Mutating an antibody against a dinitrogenase iron-molybdenum cofactor biosynthesis domain

Target: MRIAVPSHNGDIYKSCANSRQFMIFEVEDERVVSIEKRYSFIKKPEAVADLLYEYNVSVLICNDIGSRTRKAIRDHHIELIPGVIGEVNDAVIRYLSGERIGVPEYMYTCFNDEN

Starting antibody Fv: VH: EVQLQESGPSLVKPSQTLSLTCSVTGDSVTKRSWSWIRKFPGNKLEYMGYISKSGSTYYHPSLKSRISITRDTSKNQYYLQLNSVTTEDTATYYCARERLDYWGQGTSVTVSS VL: DIVLTQSPATLSVTPGDSVSLSCRASQSVEGFLHWYQQKSHESPRLLIKYAKRLESGIPSRFSGSGSGTDFTLSINSVETEDFGMYFCQQDLGYNLTFGGGTKLEIK

Backbone model:
């Protein structure tokens, strides 16, 4: 499976749709087998979702996510875990350990960032 | 409480097969990945490989031609076989859970004629 | 293989001293670096996982820092029970490797 996290200098980037970089974790047998960095140059909800779908991402861990981006991610059947702050590696590790992370209310909350 | 215990011979002759058993209590061999590690004289640790909860295996490349890790779900045990041993295989062998959070007590194995 | 180089090989200290143990990776392991203690006649004991995360039941005088290639285990005010071997271990990918260890001994 593949887990994507919008990132900047190893930290989770504030805005999913505006992120220039995603870290993509390849996971096998609950082990991280590789980490790749992928870049997004088009800052649109659909472009983010299409990028993640193209790379066979099954889980997106992020902080803020606007309603348009949420819809695009859900339409691709990607599991969304919003409202996560801090280091990218820490978030992925906690997710893989079975810890509940993020803020479930972010799935339904309108933010000023409509993206 | 999760406990792991190694068992098997303490002395093996060169060219023979080393066979070890790890008995698991407090957890299930089908619900986790399970590992074998060895510690050589001089405190050098080597990861040997694992068996995943699906039954898939990974082996360290230097051992891949000689090693086999298997399990018996009815006994809640998993096993190490190391073929064609030499004196360089003399070590303390450990079984360990998943991300090496639980270790067995270790079993000392000497390979000598 | 990712080689983990630990230094110093031996560290002689008096109880109450604070110490730092180094682990350097031959290539980036990101934050996938763990620390173990092994006392005489005992199995390894996990102290720190993912460079900085203290394992449950481990005293708070232990801490970890670093990312990428350079990692440090710190013990604030060493106690007599802390003497023994300390190993770093990385698990980024399939091929897990261990450092050569640092022996912490009484001066």
């Amino acid at each position: 499976m593949r887990i994507a996290v919008p990132s900047h200098n190893g930290d989770i980037y504030k805005s999913c749709a505006n992120s220039r970089q995603f870290m993509i974790f390849e996971v096998e047998d609950e082990r991280v087998v590789s980490i790749e960095k992928r870049y997004s140059f088009i800052k649109k909800p659909e472009a983010v979702a299409d990028l993640l779908y193209e790379y066979n991402v099954s889980v997106l861990i992020c902080n803020d996510i606007g309603s348009r981006t949420r819809k695009a991610i859900r339409d691709h059947h990607i599991e969304l875990i919003p409202g996560v702050i801090g280091e990218v590696n820490d978030a992925v590790i906690r997710y893989l350990s079975g810890e509940r992370i993020g803020v479930p209310e972010y799935m339904y909350t309108c933010f000023n960032d409509e993206n | 409480e999760v406990q792991l215990q190694e068992s098997g011979p303490s002395l093996v002759k060169p060219s023979q097969t080393l066979s070890l058993t790890c008995s698991v209590t407090g957890d299930s061999v089908t619900k986790r990945s399970w590992s074998w590690i060895r510690k050589f004289p001089g405190n050098k640790l080597e990861y040997m490989g694992y068996i995943s909860k699906s039954g898939s295996t990974y082996y360290h490349p230097s051992l891949k031609s000689r090693i086999s890790i298997t399990r018996d779900t009815s006994k809640n045990q998993y096993y190490l076989q190391l073929n064609s041993v030499t004196t360089e295989d003399t070590a303390t062998y450990y079984c360990a859970r998943e991300r090496l959070d639980y270790w067995g007590q270790g079993t000392s194995v000497t390979v000598s004629s | 293989d990712i080689v983990l180089t630990q230094s110093p090989a031996t560290l002689s200290v008096t109880p109450g001293d604070s110490v730092s143990l180094s682990c350097r990776a031959s290539q980036s392991v990101e934050g996938f670096l763990h620390w173990y203690q092994q006392k005489s006649h005992e199995s390894p004991r996990l102290l720190i996982k993912y460079a900085k995360r203290l394992e449950s039941g481990i005293p708070s005088r232990f801490s970890g820092s670093g990312s990428g290639t350079d990692f440090t285990l710190s013990i604030n005010s060493v106690e007599t029970e802390d003497f023994g071997m300390y190993f770093c271990q990385q698990d980024l990918g399939y091929n897990l490797t261990f450092g050569g260890g640092t022996k912490l001994e009484i001066k």

The target comes from a Eubacteriales protein. The site combines a strand and loop segment around E28 to I35 with a helix carrying N89, D90, I93 and R94. Antibody residues are marked HC (heavy chain) or LC (light chain) and numbered sequentially along each chain; unmarked residues belong to the target. All structures and effects come from prediction and may not reflect real binding. Each round mutates the reference, the best design so far.

Round 1 makes LC G93V and LC Y94H in CDR-L3. The glycine pairs backbone to backbone with V32, while the tyrosine hydrogen-bonds to E28 and lies against V33. Predicted binding is greatly reduced, and no reliable pose emerges. A branched side chain may obstruct the backbone pairing, though the histidine could also contribute.

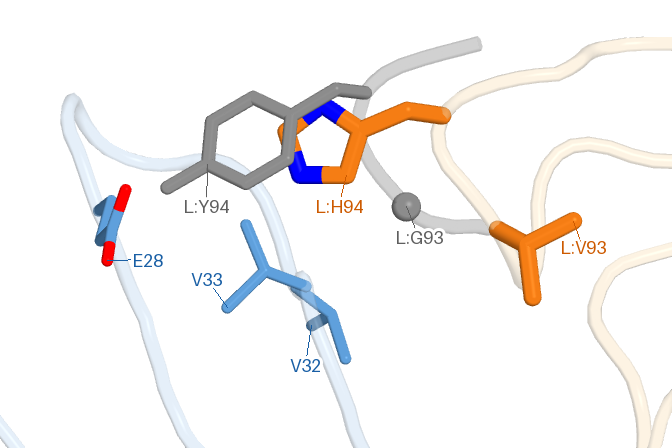
LC G93V and LC Y94H near E28, V32 and V33, with old side chains gray, new ones orange and target residues blue. Each close-up shows one of several predicted models, with close polar atoms joined by dashes; the text counts only contacts that most of the models share.

Round 2 tries HC K53S, HC R99S and LC K52Y. The lysines form salt bridges with E30 and E87 respectively, and the arginine hydrogen-bonds to the E30 backbone. The predicted effect is strongly negative. Placement becomes uncertain, plausibly because positive charges facing acidic residues are removed together.

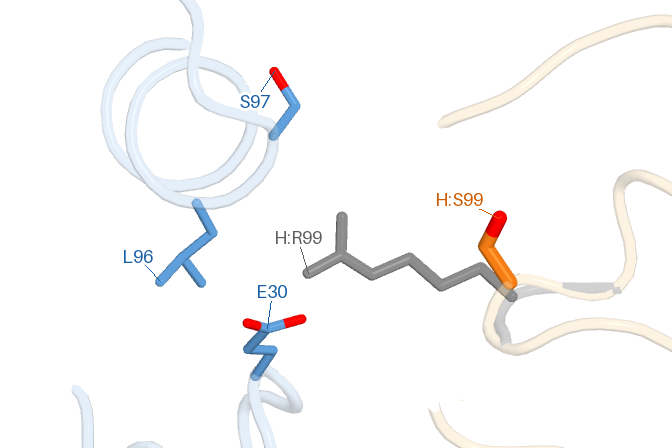
HC R99S near E30, L96 and S97.

Round 3 introduces LC R53W and LC D91I. The arginine, in CDR-L2, only grazes I93 and R94, and the aspartate grazes V32. Predicted affinity increases, making this the reference. The tryptophan rests against D90, I93 and R94, and LC K52 gains a salt bridge to D90. A broad ring probably suits the helix better than a positive charge beside R94, but the isoleucine, though still making little contact, may share the credit.

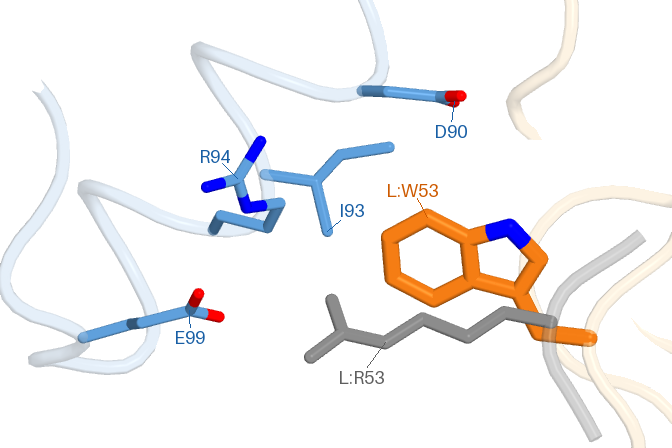
LC R53W near D90, I93 and R94.

Round 4 pairs LC G31I with LC L92A. The glycine brushes N89, and the leucine sits against V32 and I35. This is predicted to impair binding severely, leaving no dependable pose. Alanine probably covers that hydrophobic patch poorly; the isoleucine's part is unclear.

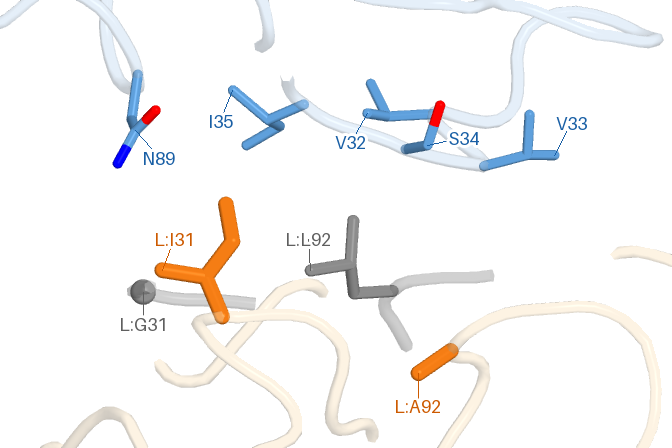
LC G31I and LC L92A near V32, I35 and N89.

Round 5 makes HC R99I and LC F32R. The arginine lightly touches E30, L96 and S97, while the CDR-L1 phenylalanine nestles among F25, V32, I35, N89 and I93. Predicted affinity decreases sharply. The pose is unresolved, but burying a charge in this mostly nonpolar pocket is likely costly.

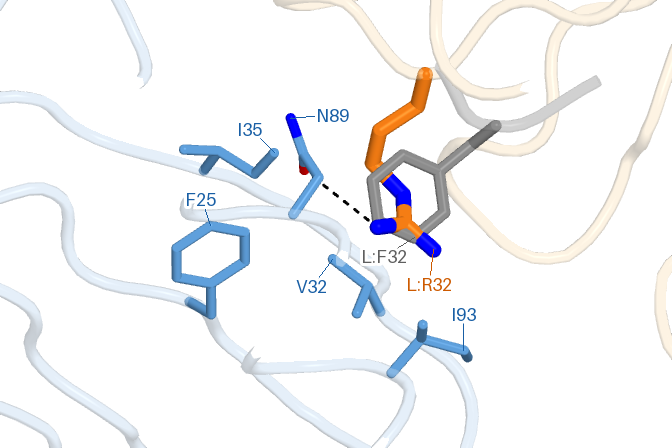
LC F32R near F25, V32, I35, N89 and I93.

Round 6 combines LC F32R, at that same pocket, with HC Y50W, where the tyrosine leans on R31. The predicted effect is again strongly negative, with no trustworthy pose. Suspicion falls on the shared arginine, although it is never tested alone.

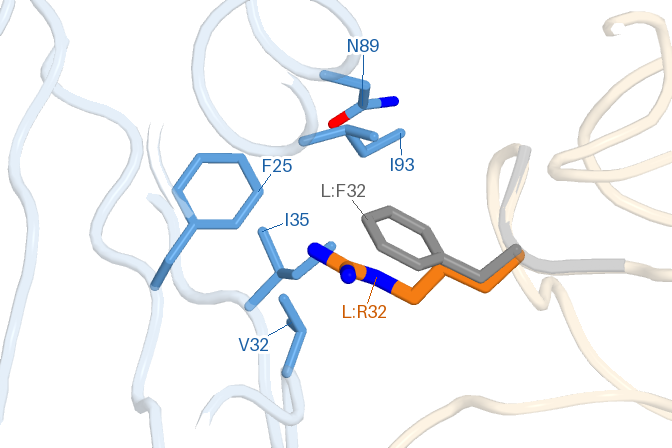
LC F32R among F25, V32, I35, N89 and I93.

Round 7 brings HC E98N and LC Y94R. The CDR-H3 glutamate lies near the like charge of E30, and the tyrosine contacts E28 and V33. The pair is expected to enhance affinity and is carried forward. The asparagine hydrogen-bonds to R31, while the arginine forms a salt bridge with E28 and keeps the V33 contact. HC S33, HC Y50 and HC K53 gain hydrogen bonds to E28 or D29. Both mutations plausibly suit this acidic stretch, one removing repulsion and the other adding attraction.

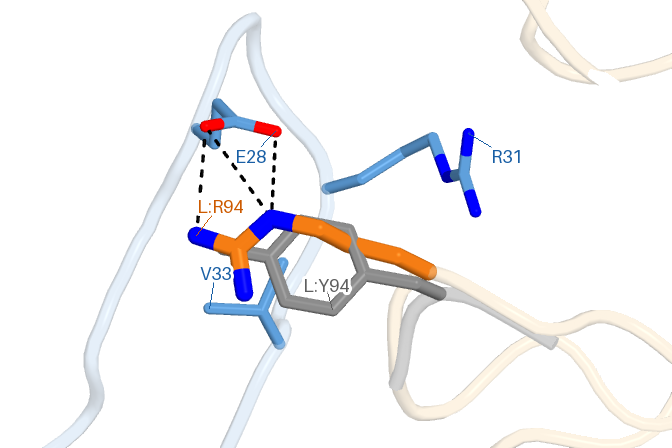
LC Y94R near E28, R31 and V33.

Round 8 tests HC S52Y, LC L92M and LC G93I. The serine skims D29, the leucine covers V32 and I35, and the glycine's backbone bonds to R31 and V32. Predicted binding is much reduced, and the antibody cannot be placed reliably. As in round 1, crowding at the glycine is a possible cause.

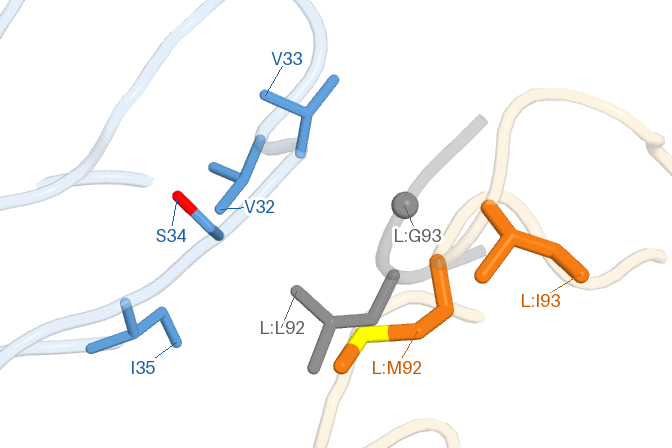
LC L92M and LC G93I near V32, V33 and I35.

Round 9 makes HC S33E and LC R94K. The serine hydrogen-bonds to D29, and the arginine pairs with E28. Predicted affinity decreases. Lysine keeps the E28 salt bridge and glutamate adds one with R31, but HC Y50 and HC K53 lose their hydrogen bonds to E28 and D29. The new ion pair apparently does not repay that loss.

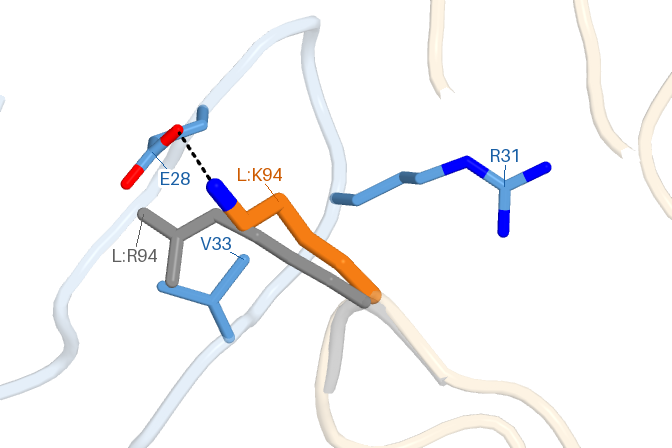
LC R94K near E28, R31 and V33.

Round 10 applies LC G31L, LC F32D and LC G93Y, replacing a light touch on N89, the ring in the pocket and the glycine paired with V32. The predicted effect is heavily negative, and no convincing pose remains. Either a buried carboxylate or a crowded backbone could account for it.

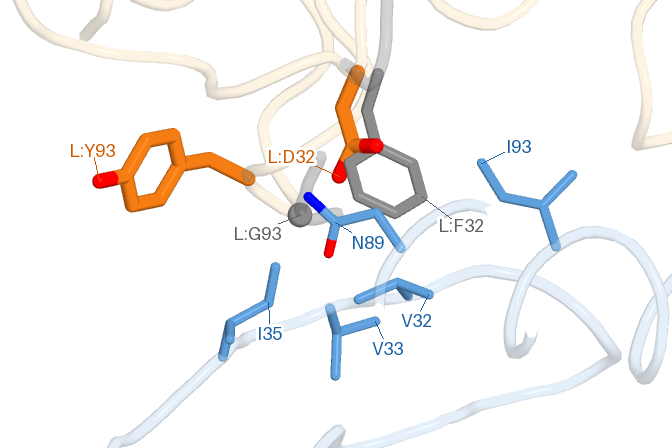
LC F32D and LC G93Y near V32, V33, I35 and I93.

Round 11 tries HC S52G and the reversion LC I91D. The serine is at the fringe of D29, and the isoleucine at the fringe of R31 and V32. The combination is predicted to impair binding. Both replacements stay marginal, while hydrogen bonds to E28 and D29 disappear and others of the loop's contacts shift toward E30. The effect may be indirect, through the shape of the antibody's loops.

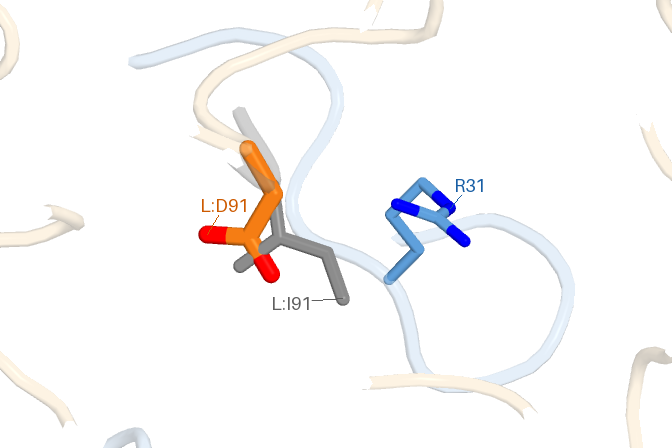
LC I91D near R31.

Round 12 makes HC R99Y, LC G93R and LC L96F. Here the arginine pairs with E30, the glycine bonds to R31 and V32, and the leucine rests on R31. Predicted binding is greatly reduced. The tyrosine reaches R31, V32 and I93, and the phenylalanine stays on R31, but LC R93 lacks the glycine's backbone bonds. That loss, along with hydrogen bonds to E28 and D29, probably outweighs the new packing.

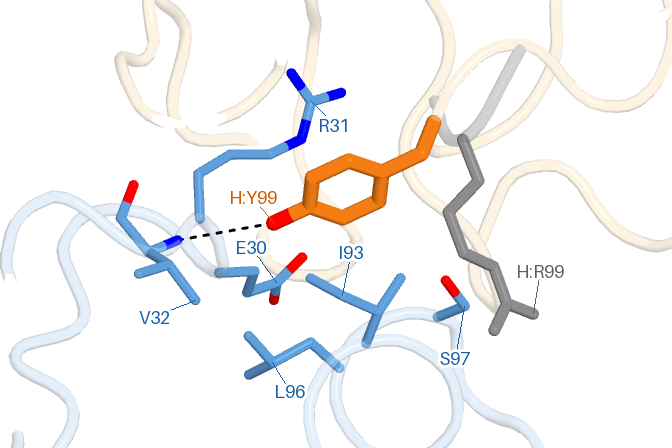
HC R99Y near E30, R31, V32 and I93.

Round 13 changes CDR-L1 with LC E30Y, LC G31V and LC F32Y. The glutamate touches I35 and hydrogen-bonds to N89, the glycine brushes N89, and the phenylalanine fills the pocket. Predicted binding is improved, and the reference takes all three. LC Y30 lies on I35, LC V31 on N89, and LC Y32 keeps the pocket contacts while hydrogen-bonding to N89. Tyrosine seems to match a nonpolar hollow with a polar rim, though no mutation is isolated. Elsewhere, HC K53 gains a salt bridge to E30, while LC K52 loses E87 and LC W53 loses D90.

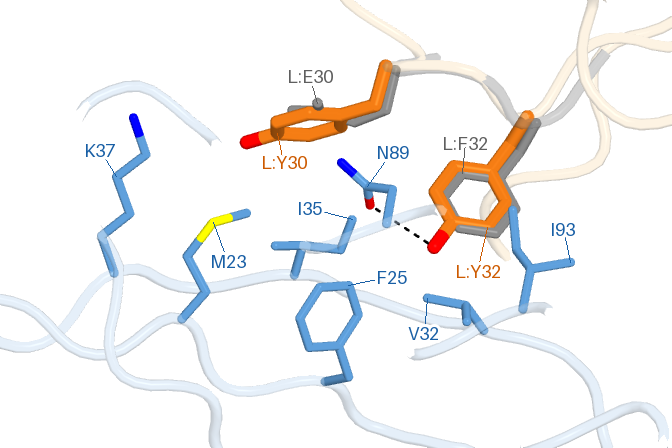
LC E30Y and LC F32Y near V32, I35, N89 and I93.

Round 14 introduces LC Y32N, LC Y50R and LC L96Y, whose old side chains meet the pocket, I93 and R31 respectively. This is expected to reduce affinity substantially. The arginine still reaches I93 and the new tyrosine hydrogen-bonds to R31, but the asparagine scarcely reaches V32 and I35. An underfilled pocket is the likeliest explanation.

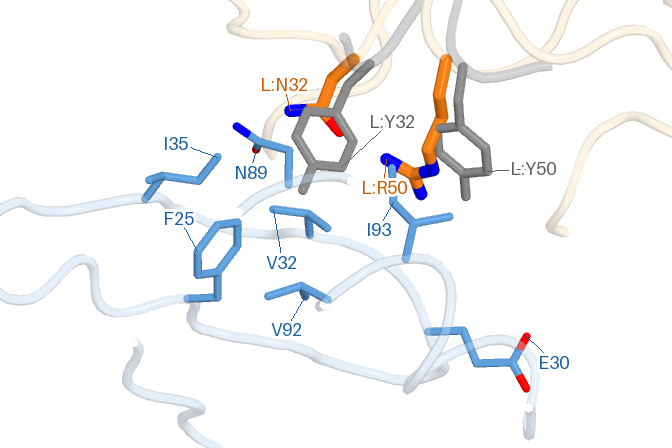
LC Y32N and LC Y50R near V32, I35, N89 and I93.

Round 15 tests HC N98H, HC R99S and LC L92D. The asparagine bonds to R31, the arginine grazes E30 and L96, and the leucine covers V32 and I35. Predicted affinity decreases steeply. Histidine preserves the R31 bond and serine stays peripheral, but aspartate makes no lasting contact, suggesting that this patch needs a hydrophobic partner.

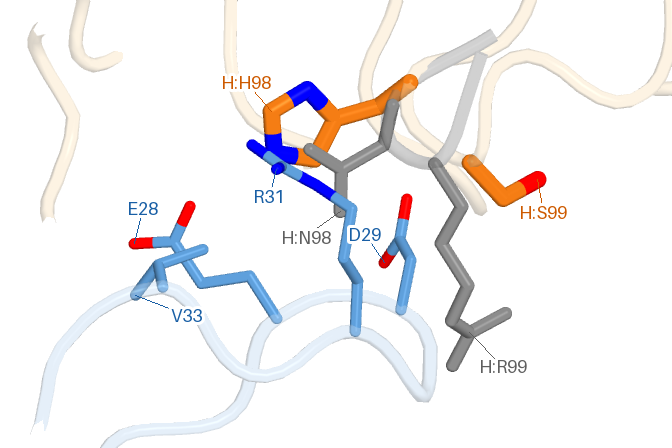
HC N98H and HC R99S near E28, D29 and R31.

Round 16 makes LC V31Y, LC Y32V and LC K52Y, altering the contact on N89, the pocket ring and the salt bridge to D90. The predicted effect is strongly negative, with placement uncertain. Valine may be too short for the pocket, and the lost charge could add to the cost.

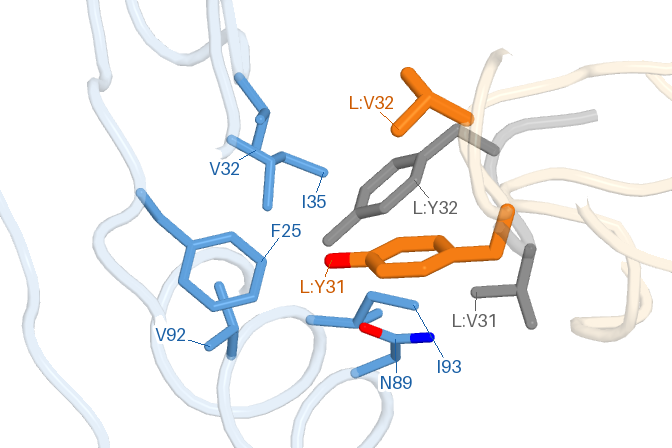
LC V31Y and LC Y32V near V32, I35, N89 and I93.

Round 17 combines HC R99D, LC Y32R and LC W53E. The arginine borders E30, the tyrosine occupies the pocket, and the tryptophan covers I93 and R94. These are predicted to impair binding severely, and no credible pose results. Charges replacing both rings, plus an acid near E30, all look unfavorable.

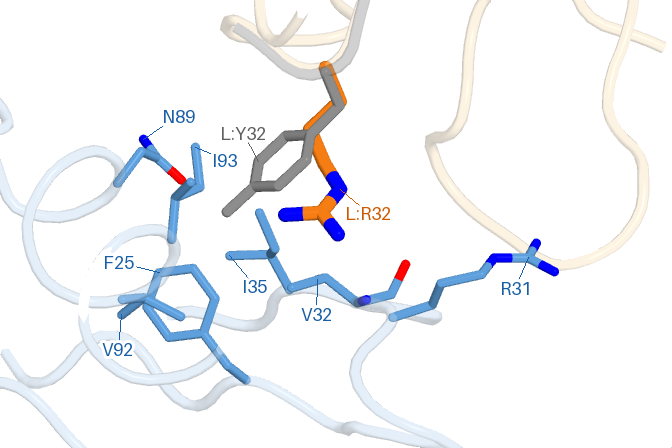
LC Y32R near F25, V32, I35, N89 and I93.

Round 18 pairs HC N98Q with LC V31Y. The asparagine hydrogen-bonds to R31, and the valine sits on N89. Predicted binding is much reduced. Glutamine touches R31 without the hydrogen bond, tyrosine moves to E87, and hydrogen bonds to D29 rearrange. Both side chains may be too long for their places.

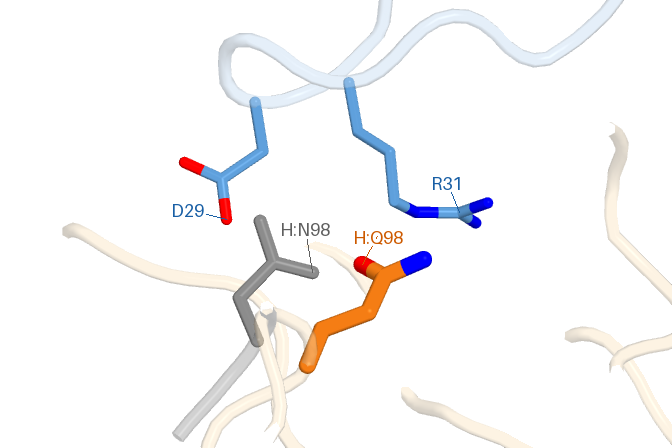
HC N98Q near D29 and R31.

The best design is the round 13 reference, carrying HC E98N with LC E30Y, G31V, F32Y, R53W, D91I and Y94R. Its interface is confidently modelled, and predicted binding is greatly improved over the start.

Final antibody Fv: VH: EVQLQESGPSLVKPSQTLSLTCSVTGDSVTKRSWSWIRKFPGNKLEYMGYISKSGSTYYHPSLKSRISITRDTSKNQYYLQLNSVTTEDTATYYCARNRLDYWGQGTSVTVSS VL: DIVLTQSPATLSVTPGDSVSLSCRASQSVYVYLHWYQQKSHESPRLLIKYAKWLESGIPSRFSGSGSGTDFTLSINSVETEDFGMYFCQQILGRNLTFGGGTKLEIK

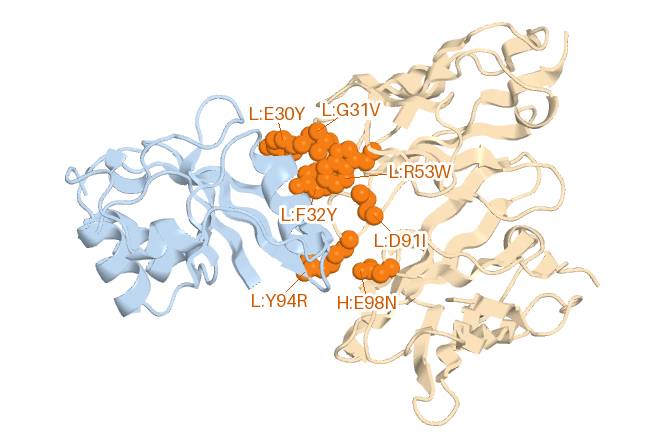
The final complex, with the target pale blue, the antibody pale orange and mutated side chains as orange spheres.

The predictions favor an aromatic ring at LC 32, with tyrosine filling the pocket between V32, I35 and I93 and bonding to N89. Around it they favor leucine at LC 92, valine at LC 31, and rings at LC 30, LC 50 and LC 53. Glycine at LC 93 appears to let the backbone pair with V32. The acidic surfaces suit positive partners: LC R94 for E28, HC K53 for E30 and LC K52 for D90. Neutral hydrogen bonders complete the fit, with HC N98 on R31, HC S33 on D29 and HC Y50 on E28.

The predictions disfavor charged or small residues at LC 32 and LC 92, added bulk at LC 93, and acids near the E28 to E30 stretch. Because mutations always come in groups, these preferences remain inferences, firmest where a pattern recurs.